# Nanobody mutations at a helical surface of NblA

The surface covered by this nanobody was a largely helical face of NblA, a phycobilisome degradation protein from cyanobacteria. It mixed leucine, methionine and aromatic side chains with polar ones, and took in a few loop residues.

Target sequence: MILIRDLVQKVLQAGYLSLEAEEQLRNLLQTKYDSEDLNAFMNLQQAAMSGFVKQQSREIRVKSQ

Starting nanobody (VHH): QVQLVETGGGLVQPGGSLRLSCTASGFTLGTKFMRWVRQAPGKGLEWLSGIFTLFGAATYADSVKGRFTISRDNAKNTLYLQMNSLQPDDTAVYFCAALGPPRDGHPPQPKAIDYWGQGTQVTVSS

Modelled complex:
């Protein structure tokens, strides 16, 4: 079973949050998670807000005509 | 100055519904992990739900999953908790709380809360 902290580490290393990774994180957040997993998710959120991590979902939502 | 103000509490019959609101001033909700927490008479704090800015991910405690829904309205800087199928053991003071992102590389503590509201009373009684 993959942990939130492990998935976050992969996403941070790639600099990219795919739709697949996003769905996996949504599912993992519905299960039990500890403080380390919460902290990891908060770090990913900060990285996405700063632009360090690009989000596939945002690119799709703003796709050009 | 930072302030969180909860409203929408009150007396409701078993099986009823309430929607709580939490309006923030002095900071933007989207910069924090926002949570709902309650304290029943004579008991400790119980975490209920949280919502992240990143893709709007929401989490719920098992005790409220399927009955409560967390949401936010960034334009109004307001957090909501829709509570359905209320039972007497949901009677408590309900607080909204904000936990900030990590500072200087240290992870935030699970119980470290940057800001708390004053609370709103919910009483479920026939």

All structures and binding effects described here were computed, and none was measured. Residues are numbered sequentially along each chain, not by an antibody scheme. Each mutant was made from the running best, initially the starting nanobody, and compared with it.

## F55T

F55T, in CDR2, had a negative predicted effect. Neither the starting nanobody nor the mutant could be placed reliably on the target, so no contacts explained the cost of trading an aromatic ring for a small polar side chain.

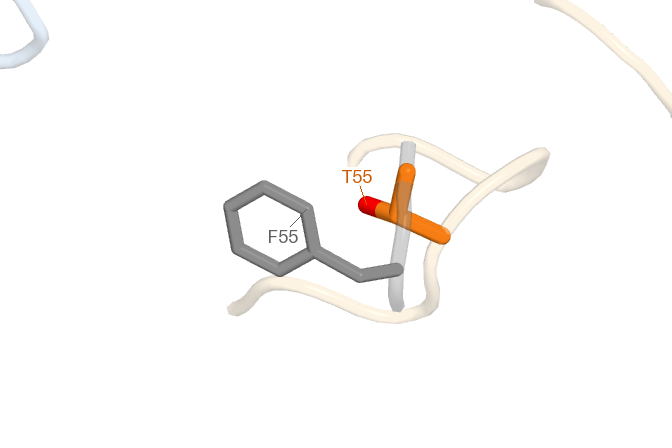
F55T is shown with the old side chain in gray and the new in orange, while target residues, blue in the close-ups, are too distant to appear here. Dashes in these pictures mark polar contacts in a single prediction; only those that persist from model to model count as bonds in the text.

## P101N

P101N, in CDR3, left predicted affinity about the same and was not kept. Removing a proline can loosen a loop, but the binding orientation remained uncertain with either residue.

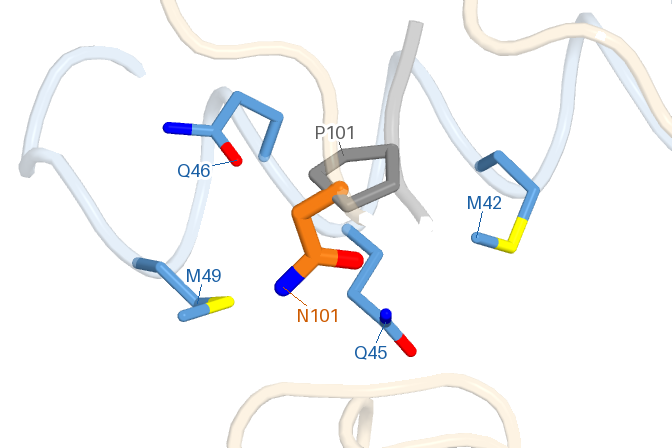
P101N is shown with target M42, Q45, Q46 and M49.

## F33H and F55S

Predicted affinity decreased with F33H in CDR1 and F55S in CDR2. Both replaced phenylalanine with something more polar. Lost hydrophobic surface was a plausible cause, although there was no dependable complex in which to check it.

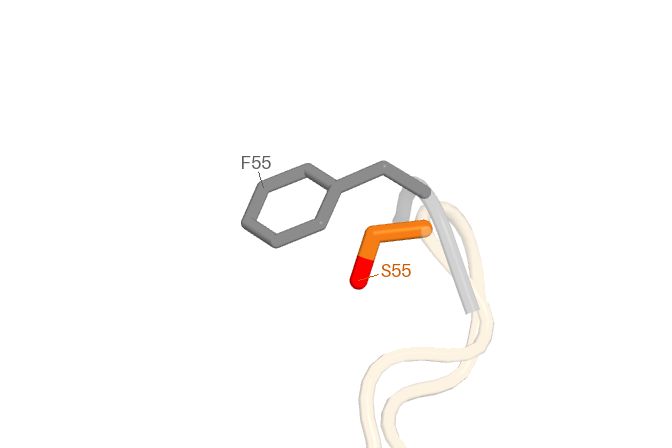
F55S is shown, with no target residue near enough to draw.

## F52P and T53P

The CDR2 pair F52P and T53P was expected to hurt binding. Consecutive prolines restrict the backbone and remove its amide hydrogens, and an aromatic ring was also lost. With the placement unresolved, these possible costs could not be separated.

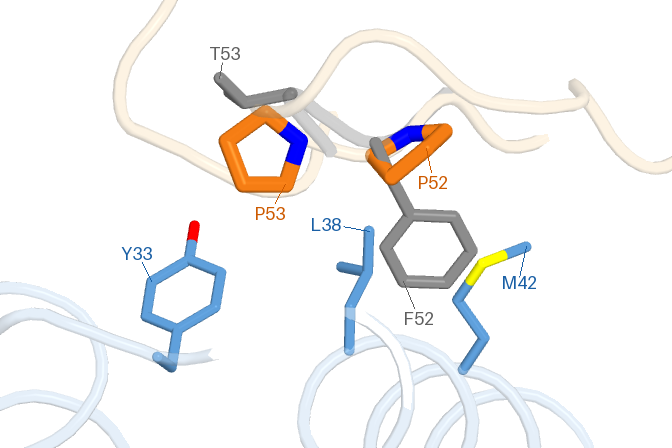
F52P and T53P are shown with target Y33, L38 and M42.

## L54D and F55M

For L54D with F55M, both in CDR2, the predicted effect was negative. Aspartate put a charge where leucine had been, while methionine stayed nonpolar but gave up the ring. No trustworthy contacts were available to say which mattered.

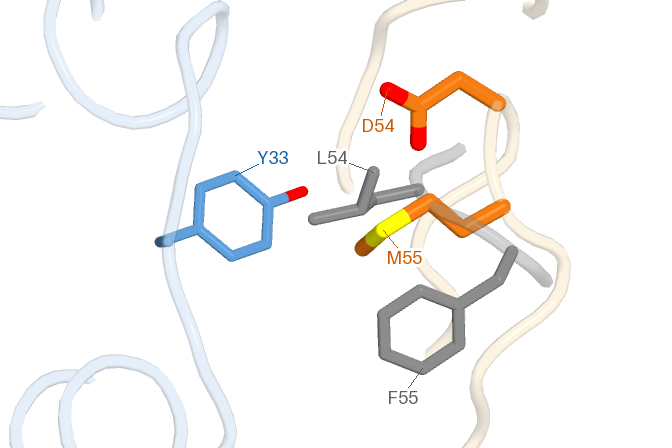
L54D and F55M are shown with target Y33.

## F52T and P108S

Combining F52T in CDR2 with P108S in CDR3 decreased predicted affinity. Each introduced a small hydroxyl-bearing residue in place of a nonpolar one, but the complex was again too uncertain to interpret.

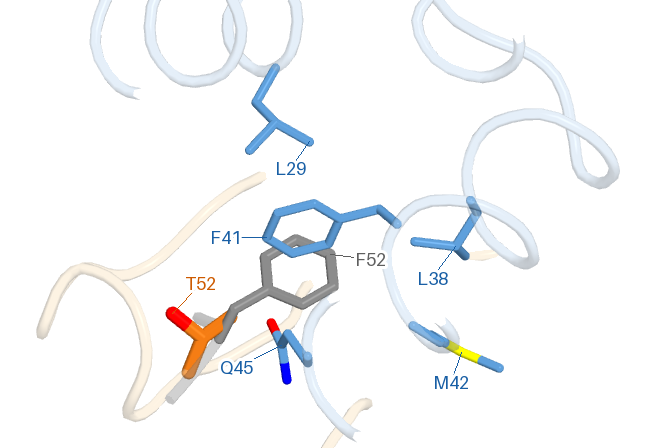
F52T is shown with target L29, L38, F41, M42 and Q45.

## G100D

G100D, in CDR3, was expected neither to help nor to hurt. Adding a charged side chain to this flexible position did not settle how the nanobody sat, and glycine was retained.

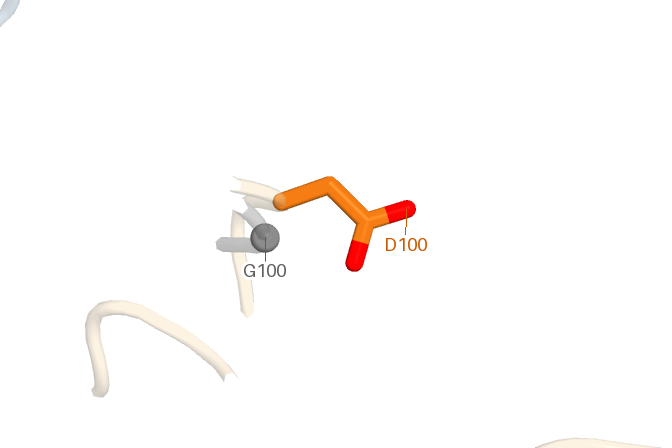
G100D is shown, with no target residue within drawing range.

## G30N and T59R

G30N in CDR1 and T59R in CDR2 together had a negative predicted effect. Both added polar bulk, but without a reliable binding geometry the reason stayed unknown.

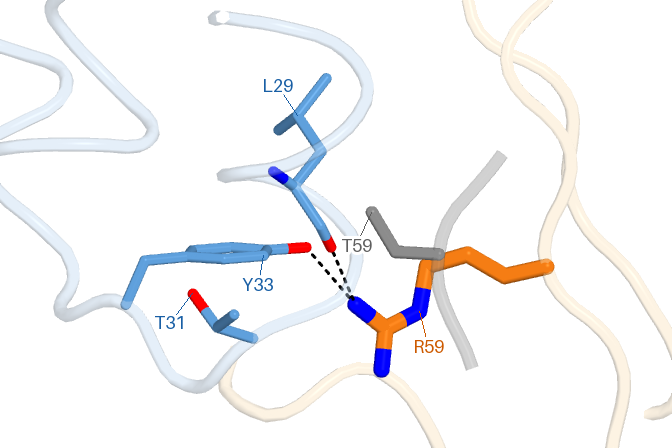
T59R is shown with target L29, T31 and Y33.

## P108I and P110V

With P108I and P110V in CDR3, predicted affinity was essentially unchanged. Exchanging these prolines for branched hydrophobic residues produced no well-defined complex, and the pair was dropped.

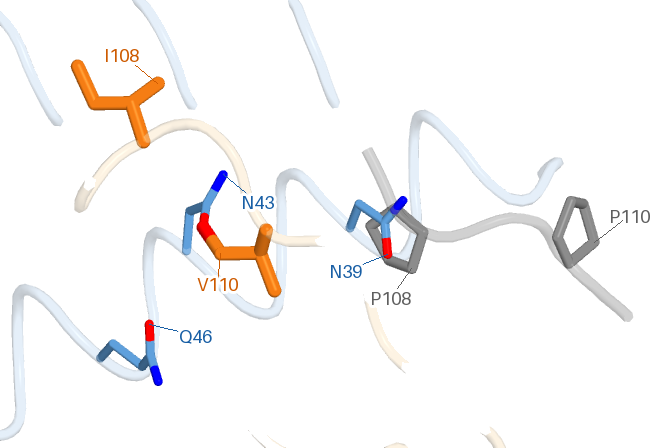
P108I and P110V are shown with target N39, N43 and Q46.

## L54V

L54V, in CDR2, decreased predicted affinity. Contacts could not be assigned, but valine is also nonpolar, so the result suggested that leucine's length or shape mattered. The starting nanobody was still the running best.

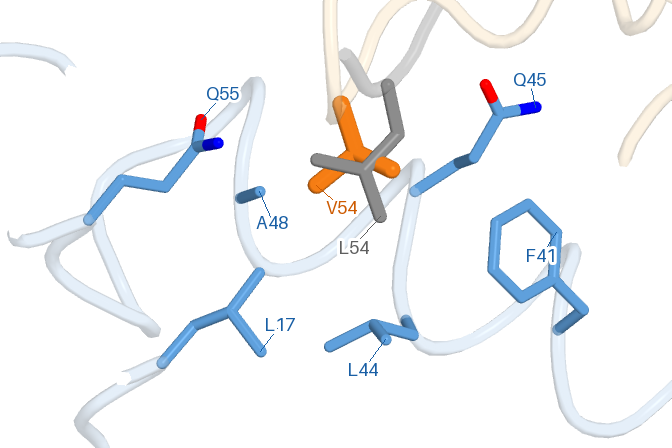
L54V is shown with target L17, F41, L44, Q45, A48 and Q55.

## A57L and L99W

A57L in CDR2 and L99W in CDR3 increased predicted affinity, and this mutant became the running best. The nanobody now took a credible position on the target. Its L57 rested against target L29, and its W99 lay across target L38, N39 and M42.

Both mutations enlarged a nonpolar side chain, which probably let the loops cover hydrophobic helix surface that the smaller residues could not. Neither was tried alone, so the gain belonged to the pair.

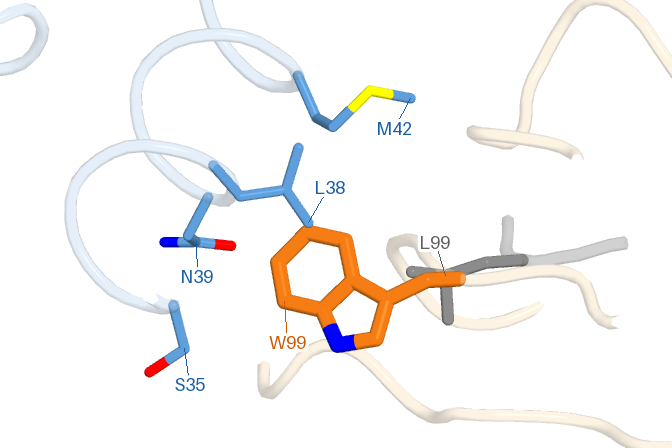
L99W is shown with target S35, L38, N39 and M42.

## G30R and F55L

The predicted effect of G30R in CDR1 with F55L in CDR2 was positive, and both were carried forward. Binder R30 kept the backbone hydrogen bond that glycine had made to target Q45 and added packing against target M49, a contact suited to arginine's long aliphatic stem.

Binder F55 had touched target L17, E22, L25, R26, L29 and F41. Leucine gave up L17 and L29 but kept the rest, along with a backbone hydrogen bond to R26. Meanwhile binder L54 gained contact with target L17 and a backbone hydrogen bond to target Q55. The smaller residue at 55 may have let its neighbor settle in, though the contributions of the mutations were not separated.

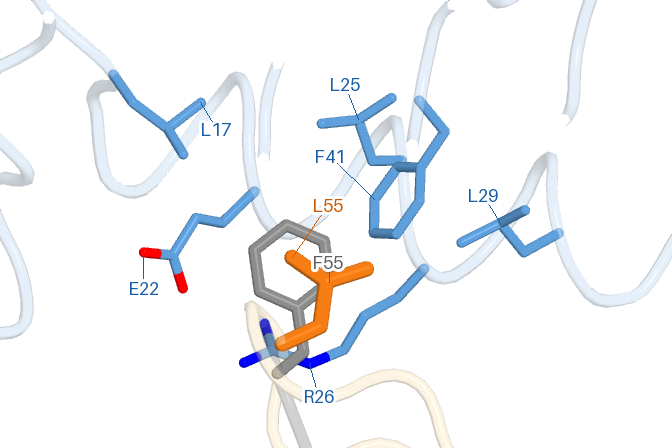
F55L is shown with target L17, E22, L25, R26, L29 and F41.

## F52R and L54I

F52R with L54I, both in CDR2, sharply decreased predicted affinity. In the running best, binder F52 sat against target L29, L38 and F41. Binder L54 nestled among target L17, F41, L44 and Q45, with backbone hydrogen bonds to Q45 and Q55. The mutant could no longer be placed with confidence.

Arginine would bring a charge onto a hydrophobic patch, and isoleucine branches next to the backbone, as valine did in L54V. Either could have disrupted the fit.

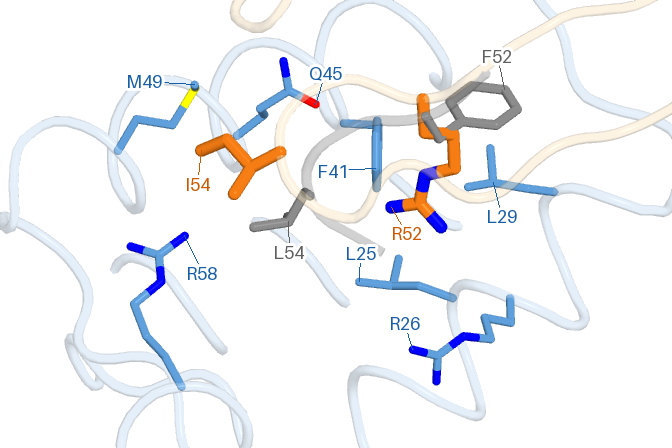
F52R and L54I are shown with target L25, R26, L29, F41, Q45, M49 and R58.

## F33Y and T53V

F33Y in CDR1 and T53V in CDR2 were expected to hurt binding greatly. Binder F33 had packed against target L38 and M42. The new tyrosine kept L38, lost M42 and formed a hydrogen bond to the target's own Y33. Binder V53 made a backbone hydrogen bond to target Q45, which threonine had only grazed.

The nanobody also shifted. Its F52 picked up target M42, while its L54 left target L17, F41 and L44 for A48 and M49. The new hydrogen bonds apparently did not make up for the displaced hydrophobic packing.

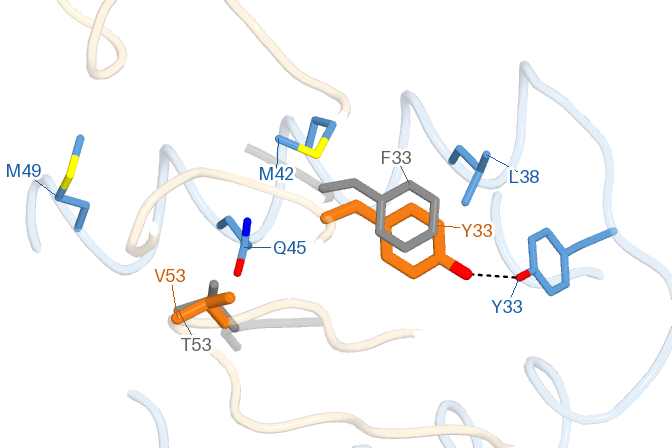
F33Y and T53V are shown with target Y33, L38, M42, Q45 and M49.

## T53V

T53V alone had a neutral predicted effect and was not kept. Threonine and valine are similar in shape, and each only brushed target Q45. This pointed to F33Y, by itself or in combination with valine, as the source of the previous mutant's large loss.

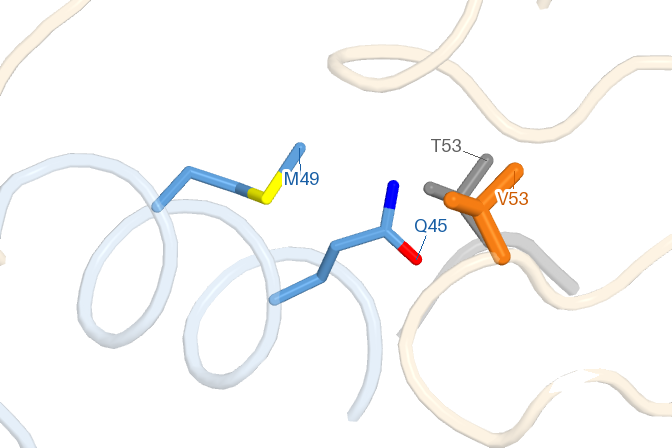
T53V is shown with target Q45 and M49.

## A112K

Predicted affinity increased greatly with A112K in CDR3, giving a new running best. Alanine had scarcely reached target N39. Lysine packed against that residue and formed hydrogen bonds to target N39 and N43, while binder P108 gained contact with target Q46.

Lysine's length probably brought its amino group within reach of the asparagines, whose amide oxygens are good hydrogen-bond acceptors. These polar contacts came without any evident loss of existing packing.

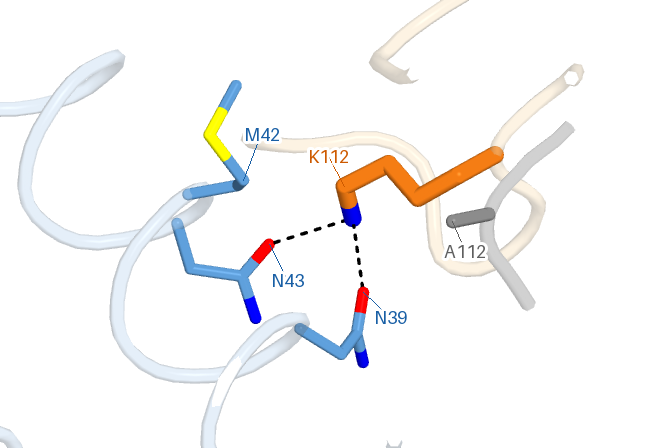
A112K is shown with target N39, M42 and N43.

## K32L

K32L, in CDR1, had a strongly negative predicted effect. Lysine and leucine alike made only glancing contact with target M42 and Q45. Elsewhere, binder P108 lost its packing against target Q46, while backbone hydrogen bonds appeared from binder T53 to target Q45 and from binder Q109 to target Q46.

These changes did not readily explain so large a decrease. The lysine may have supported the shape of the nanobody's loops, and it stayed in place.

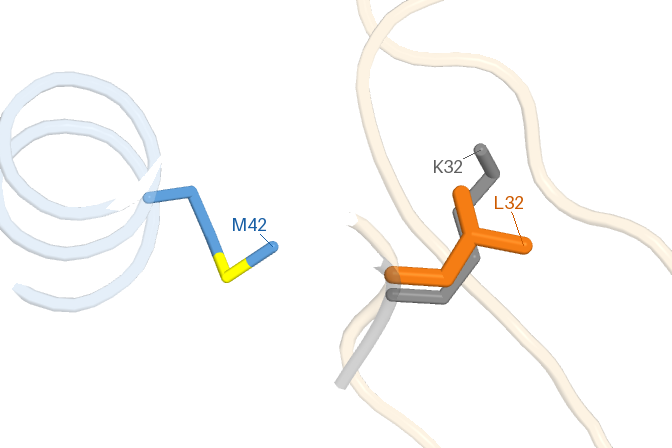
K32L is shown with target M42.

## F52I and H106P

Pairing F52I in CDR2 with H106P in CDR3 caused a large decrease in predicted affinity. Isoleucine kept the phenylalanine's contacts with target L29 and F41 but no longer reached target Y33 or L38. Binder H106 had leaned on the target's F52, whereas proline found no lasting partner.

Binder P107 gained contact with target A47, but binder L57 came away from target L29. Backbone hydrogen bonds from binder T31 to target Q45 and from binder R103 to target Q46 also disappeared. Losing aromatic packing seemed to unsettle all the CDR loops, although neither mutation could be blamed alone.

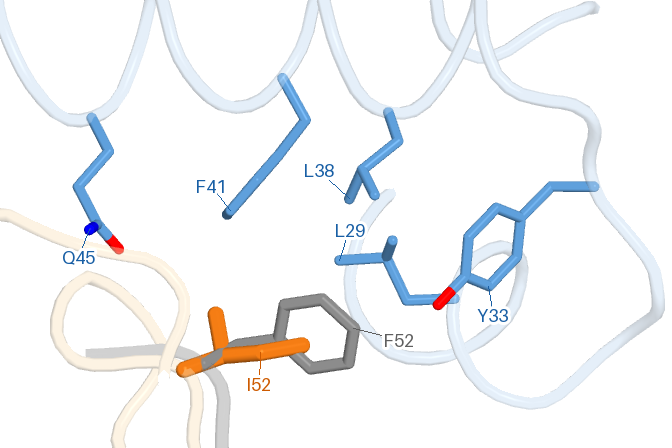
F52I is shown with target L29, Y33, L38, F41 and Q45.

## The design with G30R, F55L, A57L, L99W and A112K

The best design overall carried G30R, F55L, A57L, L99W and A112K. Its predicted binding was far better than that of the starting nanobody, and its interface was modelled with moderate confidence.

Final sequence: QVQLVETGGGLVQPGGSLRLSCTASGFTLRTKFMRWVRQAPGKGLEWLSGIFTLLGLATYADSVKGRFTISRDNAKNTLYLQMNSLQPDDTAVYFCAAWGPPRDGHPPQPKKIDYWGQGTQVTVSS

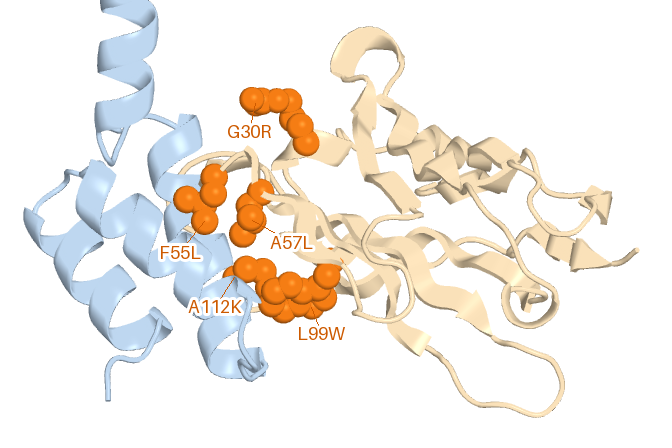
The whole final complex is shown with the target in pale blue, the binder in pale orange and the side chains that differ from the start as orange spheres.

## What this target wants from a binder

The predictions favored a hydrophobic core built around CDR2. Binder F52 spanned target L29, Y33, L38 and F41, while leucines at binder positions 54, 55 and 57 together covered target L17, L25, L29, F41 and L44. Next to them, the aromatic rings of binder F33 and W99 covered target L38 and M42.

Around that core, the predictions favored a long hydrogen-bond donor at binder position 112, where lysine reached target N39 and N43 and gave the only gain traced to a single mutation. Backbone hydrogen bonds linked binder T31 and L54 to target Q45, and binder R103 and G105 to target Q46. Further packing came from binder R30 on target M49, binder H106 on target F52, and binder P101 and P108 on target Q46.

The predictions argued against shortening binder L54 to valine, placing a small polar residue at 55, or replacing K32 with leucine, despite that lysine's slight contact. Every mutant that replaced binder F33 or F52 also fared worse, although each carried a second mutation. Overall, they favored adding polar contacts where the hydrophobic packing could stay intact.